Client: Which surface of the target does this binder cover?

Consultant: The target is a YgiT-type zinc finger protein from Bacillota, possibly one domain of it. The minibinder covers a helical face and the neighbouring strands and loops, a mix of charged and hydrophobic side chains. The structures are predicted, and the binding outcomes are computed from them, not measured.

Client: These are the sequences.

Target: MNGFCEKCRDTVDYNVKMIDKKKEIKGKMILYVGKEAYCAECKEEIFVPEVRDYNLRELDTAYRKVEN

Starting binder: NKKKERKKVLKKVEKLAKKVYEAIEKRDSKGIKKYLKKIIKILKKNKISPQLKKHEPSLEYVPSTKFVDPEDKYDQIIGNLRQIILILEQ

Predicted structure:
Amino acid sequence: MNGFCEKCRDTVDYNVKMIDKKKEIKGKMILYVGKEAYCAECKEEIFVPEVRDYNLRELDTAYRKVEN
Amino acid sequence: NKKKERKKVLKKVEKLAKKVYEAIEKRDSKGIKKYLKKIIKILKKNKISPQLKKHEPSLEYVPSTKFVDPEDKYDQIIGNLRQIILILEQ
């Protein structure tokens, strides 16, 4: 799995961790299990498009479960 | 020549990205889609960097207006464009 690391300024391998996330939306605390990608070289979290898209979908799904 | 061509693409993408940011501030959904489409066309036409291939589908993928919190979608768009610009500056 590779992506662009801003700190390394290069394409790097990254590791994905599953992590509990929370976000407040309209006064409700929404809990969901998301992903975070970490540069294998510098260990910083990096922006990986498919990881960010996954998290957006998981947040939306979690909110729909509690919106009522 | 490669550097000169990349710089021309970067200038075009930066100009369009500014328009996307302005459209986001105004919550102009049609403007956001319009300018993102233009950026995607430029990236596909020029084939400058294989690193950018993951960013093109991500800009297209996000469902239209069904996000519960559009700010999360805007943040994803901004982050994606920032990455694209950084890659082009390489």
């Amino acid at each position: 799995m590779n992506g662009f690391c801003e700190k390394c300024r290069d394409t790097v391998d990254y590791n994905v961790k599953m992590i509990d996330k929370k976000k407040e939306i309209k006064g409700k605390m929404i809990l969901y299990v998301g992903k975070e990608a970490y540069c294998a070289e510098c260990k910083e979290e990096i922006f990986v498009p498919e990881v960010r898209d996954y998290n957006l979908r998981e947040l939306d799904t979690a909110y729909r479960k509690v919106e009522n | 020549n490669k550097k000169k061509e990349r710089k021309k693409v970067l200038k075009k993408v930066e100009k369009l990205a500014k328009k996307v940011y302005e459209a986001i501030e105004k919550r102009d959904s049609k403007g956001i889609k319009k300018y993102l489409k233009k950026i995607i066309k430029i990236l596909k036409k020029n084939k400058i960097s294989p690193q950018l291939k993951k960013h093109e589908p991500s800009l297209e993928y996000v469902p239209s207006t069904k996000f519960v919190d559009p700010e999360d979608k805007y943040d994803q768009i901004i982050g994606n464009l920032r990455q694209i610009i950084l890659i082009l500056e390489q």

Each trial is compared with the incumbent, the best design so far. If the starting binder acquires K54Q and Q83H, which way does predicted binding move?

Consultant: Sharply downward. The binder's Lys54 hydrogen-bonds to the backbone of target Asn2, while its Gln83 bonds to target Glu6 and rests against Phe47. The variant has no reliable pose, and either change could be responsible.

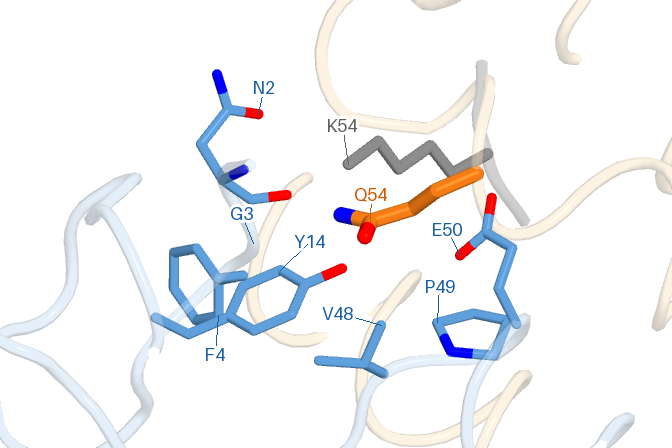
K54Q near target Asn2, Pro49 and Glu50, with the old side chain gray, the new one orange and target residues blue. Each close-up shows one of several predicted models, with close polar atoms joined by dashes; only those that persist from model to model count as bonds in the text.

Client: Does V68Q give better predicted affinity than the incumbent has?

Consultant: No, far poorer. Val68, in a binder loop, lies against target Asp60 and Tyr63. With glutamine, the binder cannot be placed confidently. Perhaps this design depends on that small hydrophobic contact.

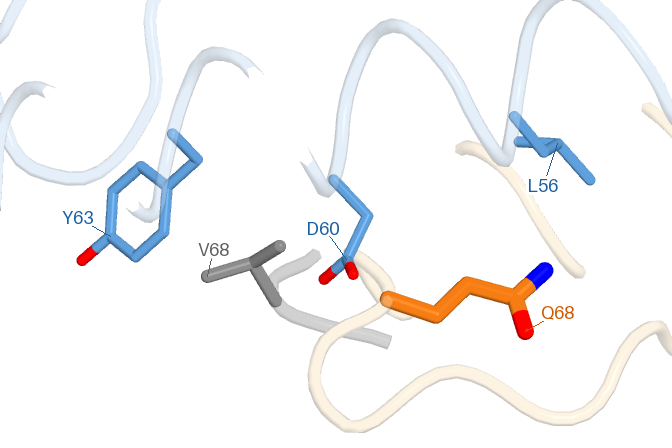
V68Q with target Leu56, Asp60 and Tyr63.

Client: Is the K54D and R82Q variant expected to keep, gain or lose binding?

Consultant: To lose a great deal. Binder Arg82 forms a salt bridge with target Glu6, which neutral glutamine cannot do, and aspartate cannot donate Lys54's hydrogen bond. No dependable pose emerges, so both explanations remain inferences.

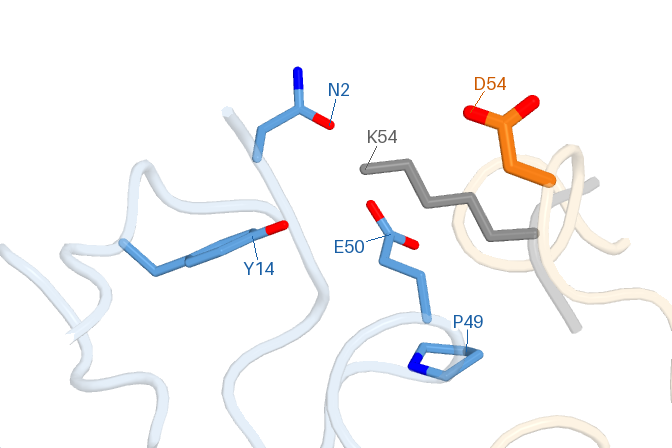
K54D laid onto the earlier design's pose, near target Asn2, Pro49 and Glu50.

Client: Is predicted binding worse after D69W and D72A?

Consultant: Yes, much worse. Both binder aspartates, in the loop and helix 4 respectively, form salt bridges with target Lys23. Removing both charges plausibly costs an anchor, though tryptophan's bulk may also matter. The resulting pose is uncertain.

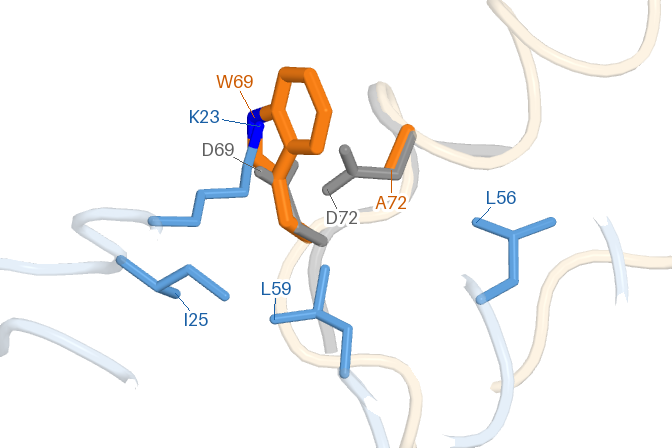
D69W and D72A laid onto the earlier design's pose, near target Lys23, Ile25 and Leu59.

Client: State whether Q76S is favourable or unfavourable for predicted binding.

Consultant: Strongly favourable. Gln76, on binder helix 4, hydrogen-bonds to target Asp53 and leans on Leu56. Serine only grazes those two, along with target Phe47 and Arg52. The contacts alone don't explain the gain, but a smaller side chain may let the helix settle better. The Q76S design becomes the incumbent.

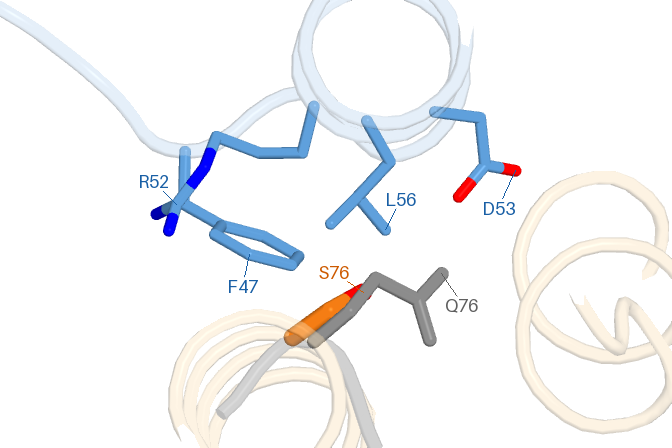
Q76S with target Phe47, Arg52, Asp53 and Leu56.

Client: If that incumbent acquires V68I and R82Q, where does modelled binding go?

Consultant: Far downward. Binder Ile68 touches target Leu56 instead of Asp60 and Tyr63, and Gln82 makes no lasting contact where arginine paired with target Glu6. Either the shifted loop contact or the missing salt bridge could account for it.

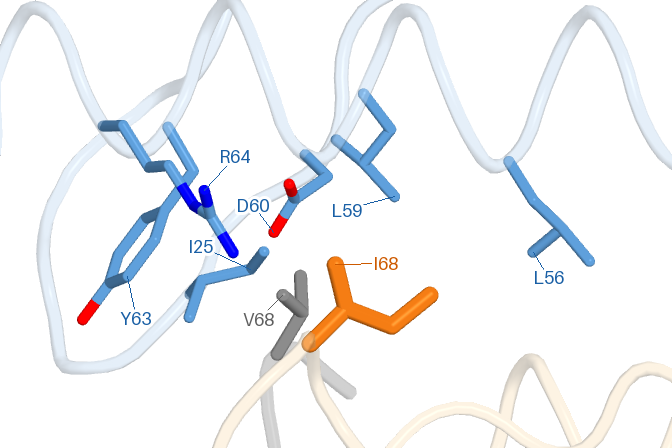
V68I with target Leu56, Asp60 and Tyr63.

Client: Does V68Q improve predicted affinity with Ser76 now in place?

Consultant: No, it is about equal. Binder Gln68 gives up valine's contacts with target Asp60 and Tyr63 and finds no stable partner, while binder Ser58 gains contact with target Pro49. The same change was very costly earlier, so Ser76 seems to make the design less dependent on valine. The incumbent stays.

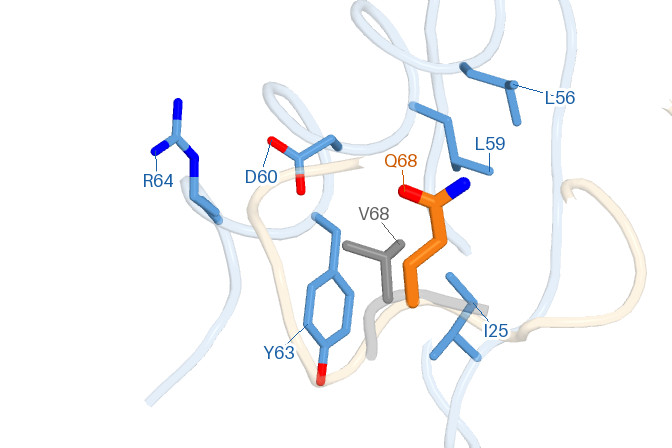
V68Q with target Leu59, Asp60, Tyr63 and Arg64.

Client: Should Q51V keep, gain or lose binding?

Consultant: It is predicted to lose heavily. Gln51, on binder helix 3, only brushes target Phe4 and Thr11, whereas valine sits against Thr11. Those contacts don't explain the loss. Valine's branched side chain suits helices poorly, which might contribute.

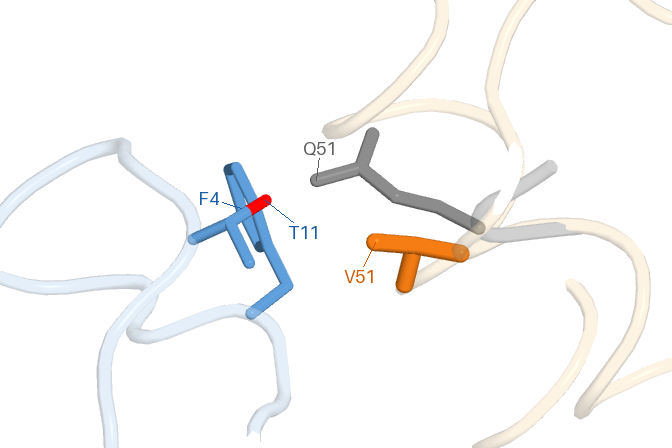
Q51V with target Phe4 and Thr11.

Client: Is the design a worse binder after Q83R?

Consultant: Yes, far worse in the prediction. In the incumbent, Gln83 on helix 4 hydrogen-bonds to target Glu6 and to the backbones of Phe4 and Phe47, while nestling against both residues. Arginine might pair with a glutamate, but probably cannot fit the amide's arrangement of bonds, and no convincing pose results.

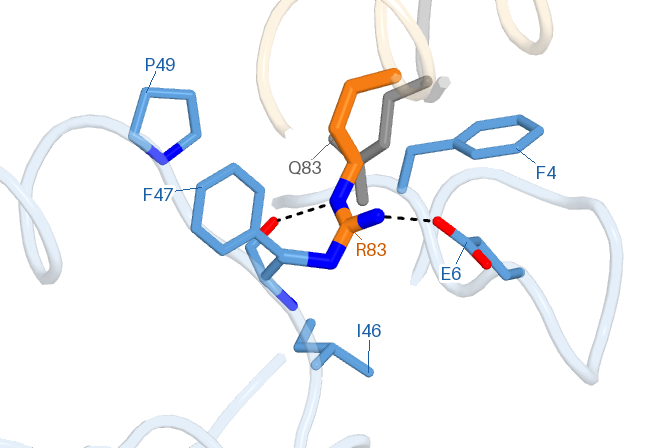
Q83R with target Phe4, Glu6 and Phe47.

Client: Is H55V favourable or unfavourable?

Consultant: It is computed to be very unfavourable. His55, on binder helix 3, rests on target Pro49, and with valine the placement becomes unreliable. A flat ring often sits well against proline, and shorter, branched valine presumably cannot supply that surface.

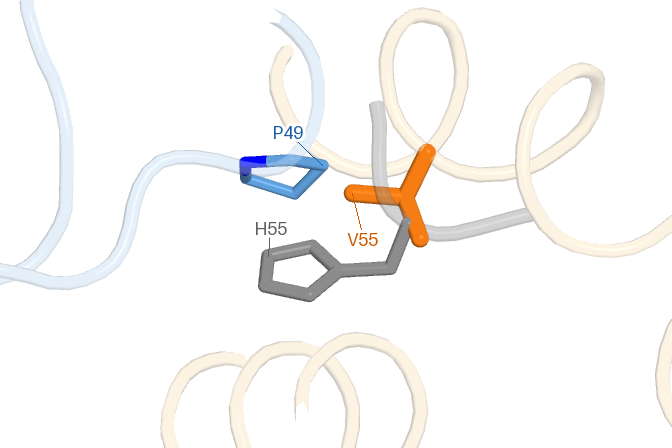
H55V with target Pro49.

Client: With R82F and Q90F together, which way would binding move?

Consultant: Most likely steeply downward. Binder Arg82 pairs with target Glu6, and terminal Gln90 lies on target Phe4 and hydrogen-bonds to the backbone of Arg9. Phenylalanine side chains offer neither polar interaction. There is no trustworthy pose, and the two effects cannot be separated.

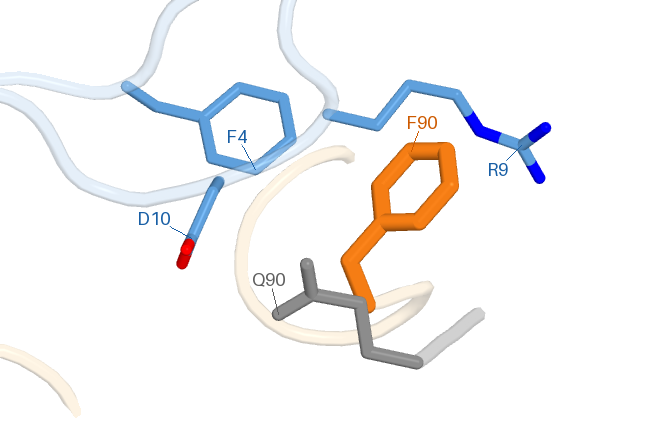
Q90F with target Phe4, Arg9 and Asp10.

Client: Do V68Q and N80S together give better predicted affinity?

Consultant: Yes, better. Binder Gln68 now hydrogen-bonds to target Asp60 and keeps contact with Tyr63, while Ser80 on helix 4 touches target Phe47 as asparagine did. Elsewhere, binder Gln51 gains a bond to target Asn2 and His55 reaches Phe47, though binder Tyr61 loses contact with target Arg57 and Gln83 no longer packs against Phe47.

V68Q alone was neutral in this background, so the smaller Ser80 may allow a useful adjustment, but N80S has no trial on its own. Both changes join Q76S in the incumbent.

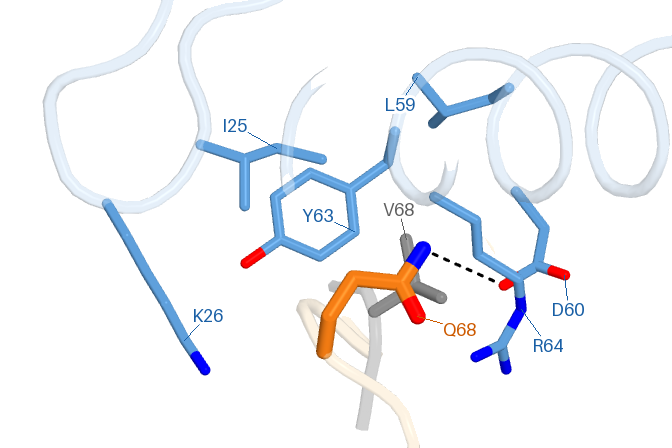
V68Q with target Asp60, Tyr63 and Arg64.

Client: Is the Q51V and D69V variant expected to keep, gain or lose binding?

Consultant: To lose binding. Binder Gln51 now bonds to target Asn2 and the Phe4 backbone, whereas valine merely lies against Gly3 and Thr11. Binder Asp69 only skims target Lys23 and Ile25, and Val69 settles against Ile25 and Leu59. The loop gains other contacts too, but binder Gln83 loses its bond to target Glu6. The added packing apparently fails to repay the lost hydrogen bonds, and D69V's own effect is unknown.

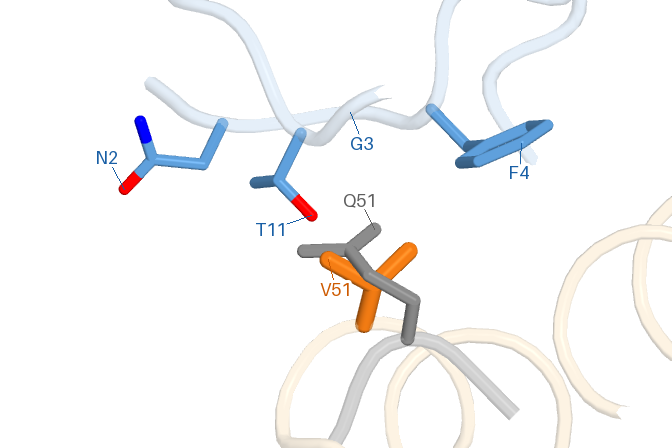
Q51V with target Asn2, Gly3, Phe4 and Thr11.

Client: Is modelled binding worse after Q83N?

Consultant: Yes, much worse. Binder Asn83 touches target Phe47 but makes none of glutamine's bonds to Glu6 or the Phe4 and Phe47 backbones. Binder Tyr61 regains target Arg57, evidently too little to compensate. The amide is the same but sits one carbon closer to the helix, which suggests that reach matters.

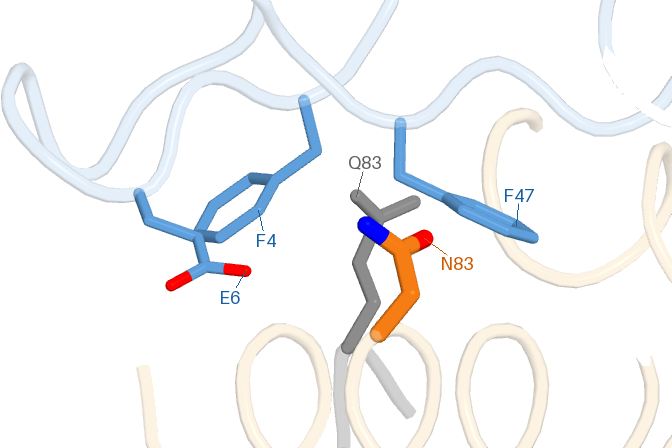
Q83N with target Phe4, Glu6 and Phe47.

Client: State whether Q83M is favourable or unfavourable in the prediction.

Consultant: Strongly unfavourable. Methionine has roughly glutamine's reach and fits against target Phe4 and Phe47, and binder Ser76 gains contact with target Arg52. However, the hydrogen bonds at position 83 vanish. Taken with asparagine and arginine, this implies that the site needs both glutamine's length and its amide.

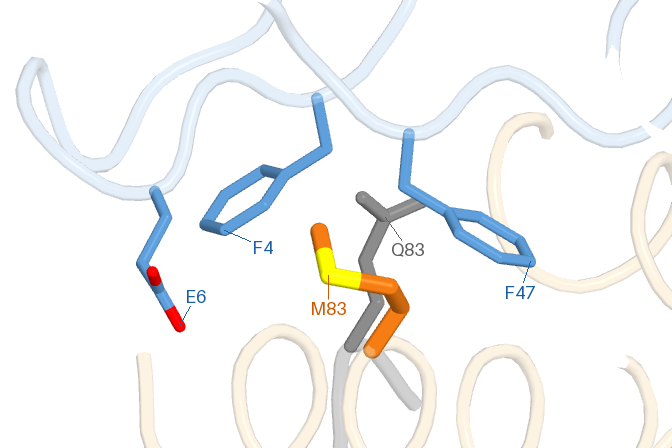
Q83M with target Phe4, Glu6 and Phe47.

Client: If the incumbent acquires K2A, where does predicted binding move?

Consultant: Probably nowhere. Position 2 is on binder helix 1, and neither lysine nor alanine holds a contact with the target. The change is not carried forward.

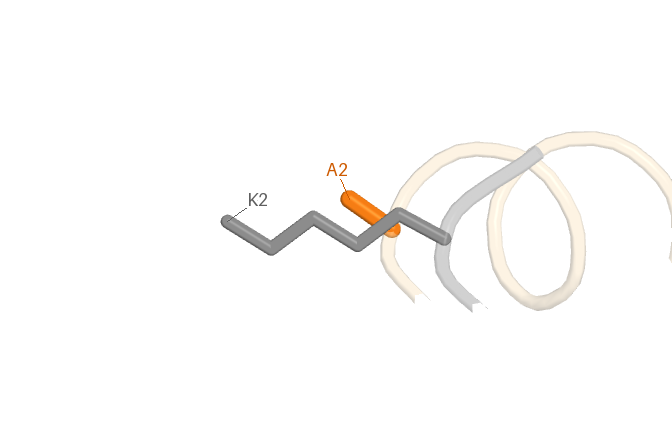
K2A, with no target residue close enough to be drawn.

Client: Does S76E give better predicted affinity?

Consultant: No, far poorer. Binder Ser76 lightly touches target Phe47, Arg52 and Leu56, and glutamate leaves no credible pose. It restores glutamine's bulk and adds negative charge near target Asp53, so crowding and repulsion are both plausible.

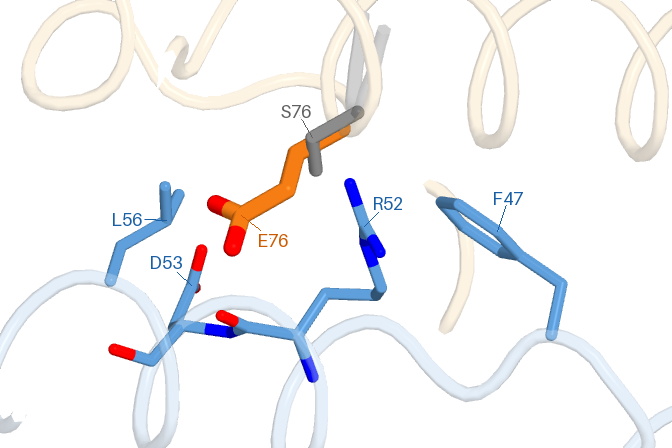
S76E laid onto the earlier design's pose, near target Phe47, Arg52, Asp53 and Leu56.

Client: Which design is best overall?

Consultant: The one carrying V68Q, Q76S and N80S. It is predicted to bind far better than the start, with a confidently modelled interface.

Final binder: NKKKERKKVLKKVEKLAKKVYEAIEKRDSKGIKKYLKKIIKILKKNKISPQLKKHEPSLEYVPSTKFQDPEDKYDSIIGSLRQIILILEQ

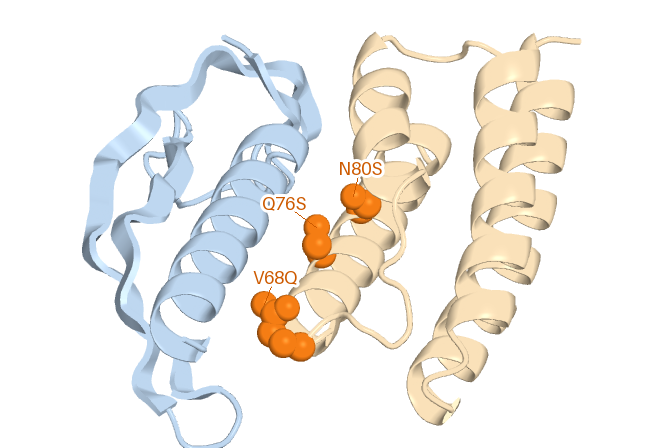
The final complex, with the target pale blue, the binder pale orange and side chains that differ from the start as orange spheres.

Client: What does this target want from a binder?

Consultant: The predictions favour glutamine at binder position 83, bonding to target Glu6 and the Phe4 and Phe47 backbones, with small serine at 76. On helix 3 they favour Gln51 beside target Asn2 and Phe4, and the His55 ring against Phe47 and Pro49. Gln68, reaching target Asp60 and Tyr63, is favoured in combination with Ser80.

The binder's Lys54 at target Asn2, Asp72 at Lys23, Arg82 at Glu6 and Gln90 at Arg9 also look worth keeping, though they are changed only in pairs. The predictions argue against longer or acidic side chains at 76, valine at 51 or 55, and arginine, asparagine or methionine at 83. More generally, they discourage trading well-placed hydrogen bonds for hydrophobic contact alone.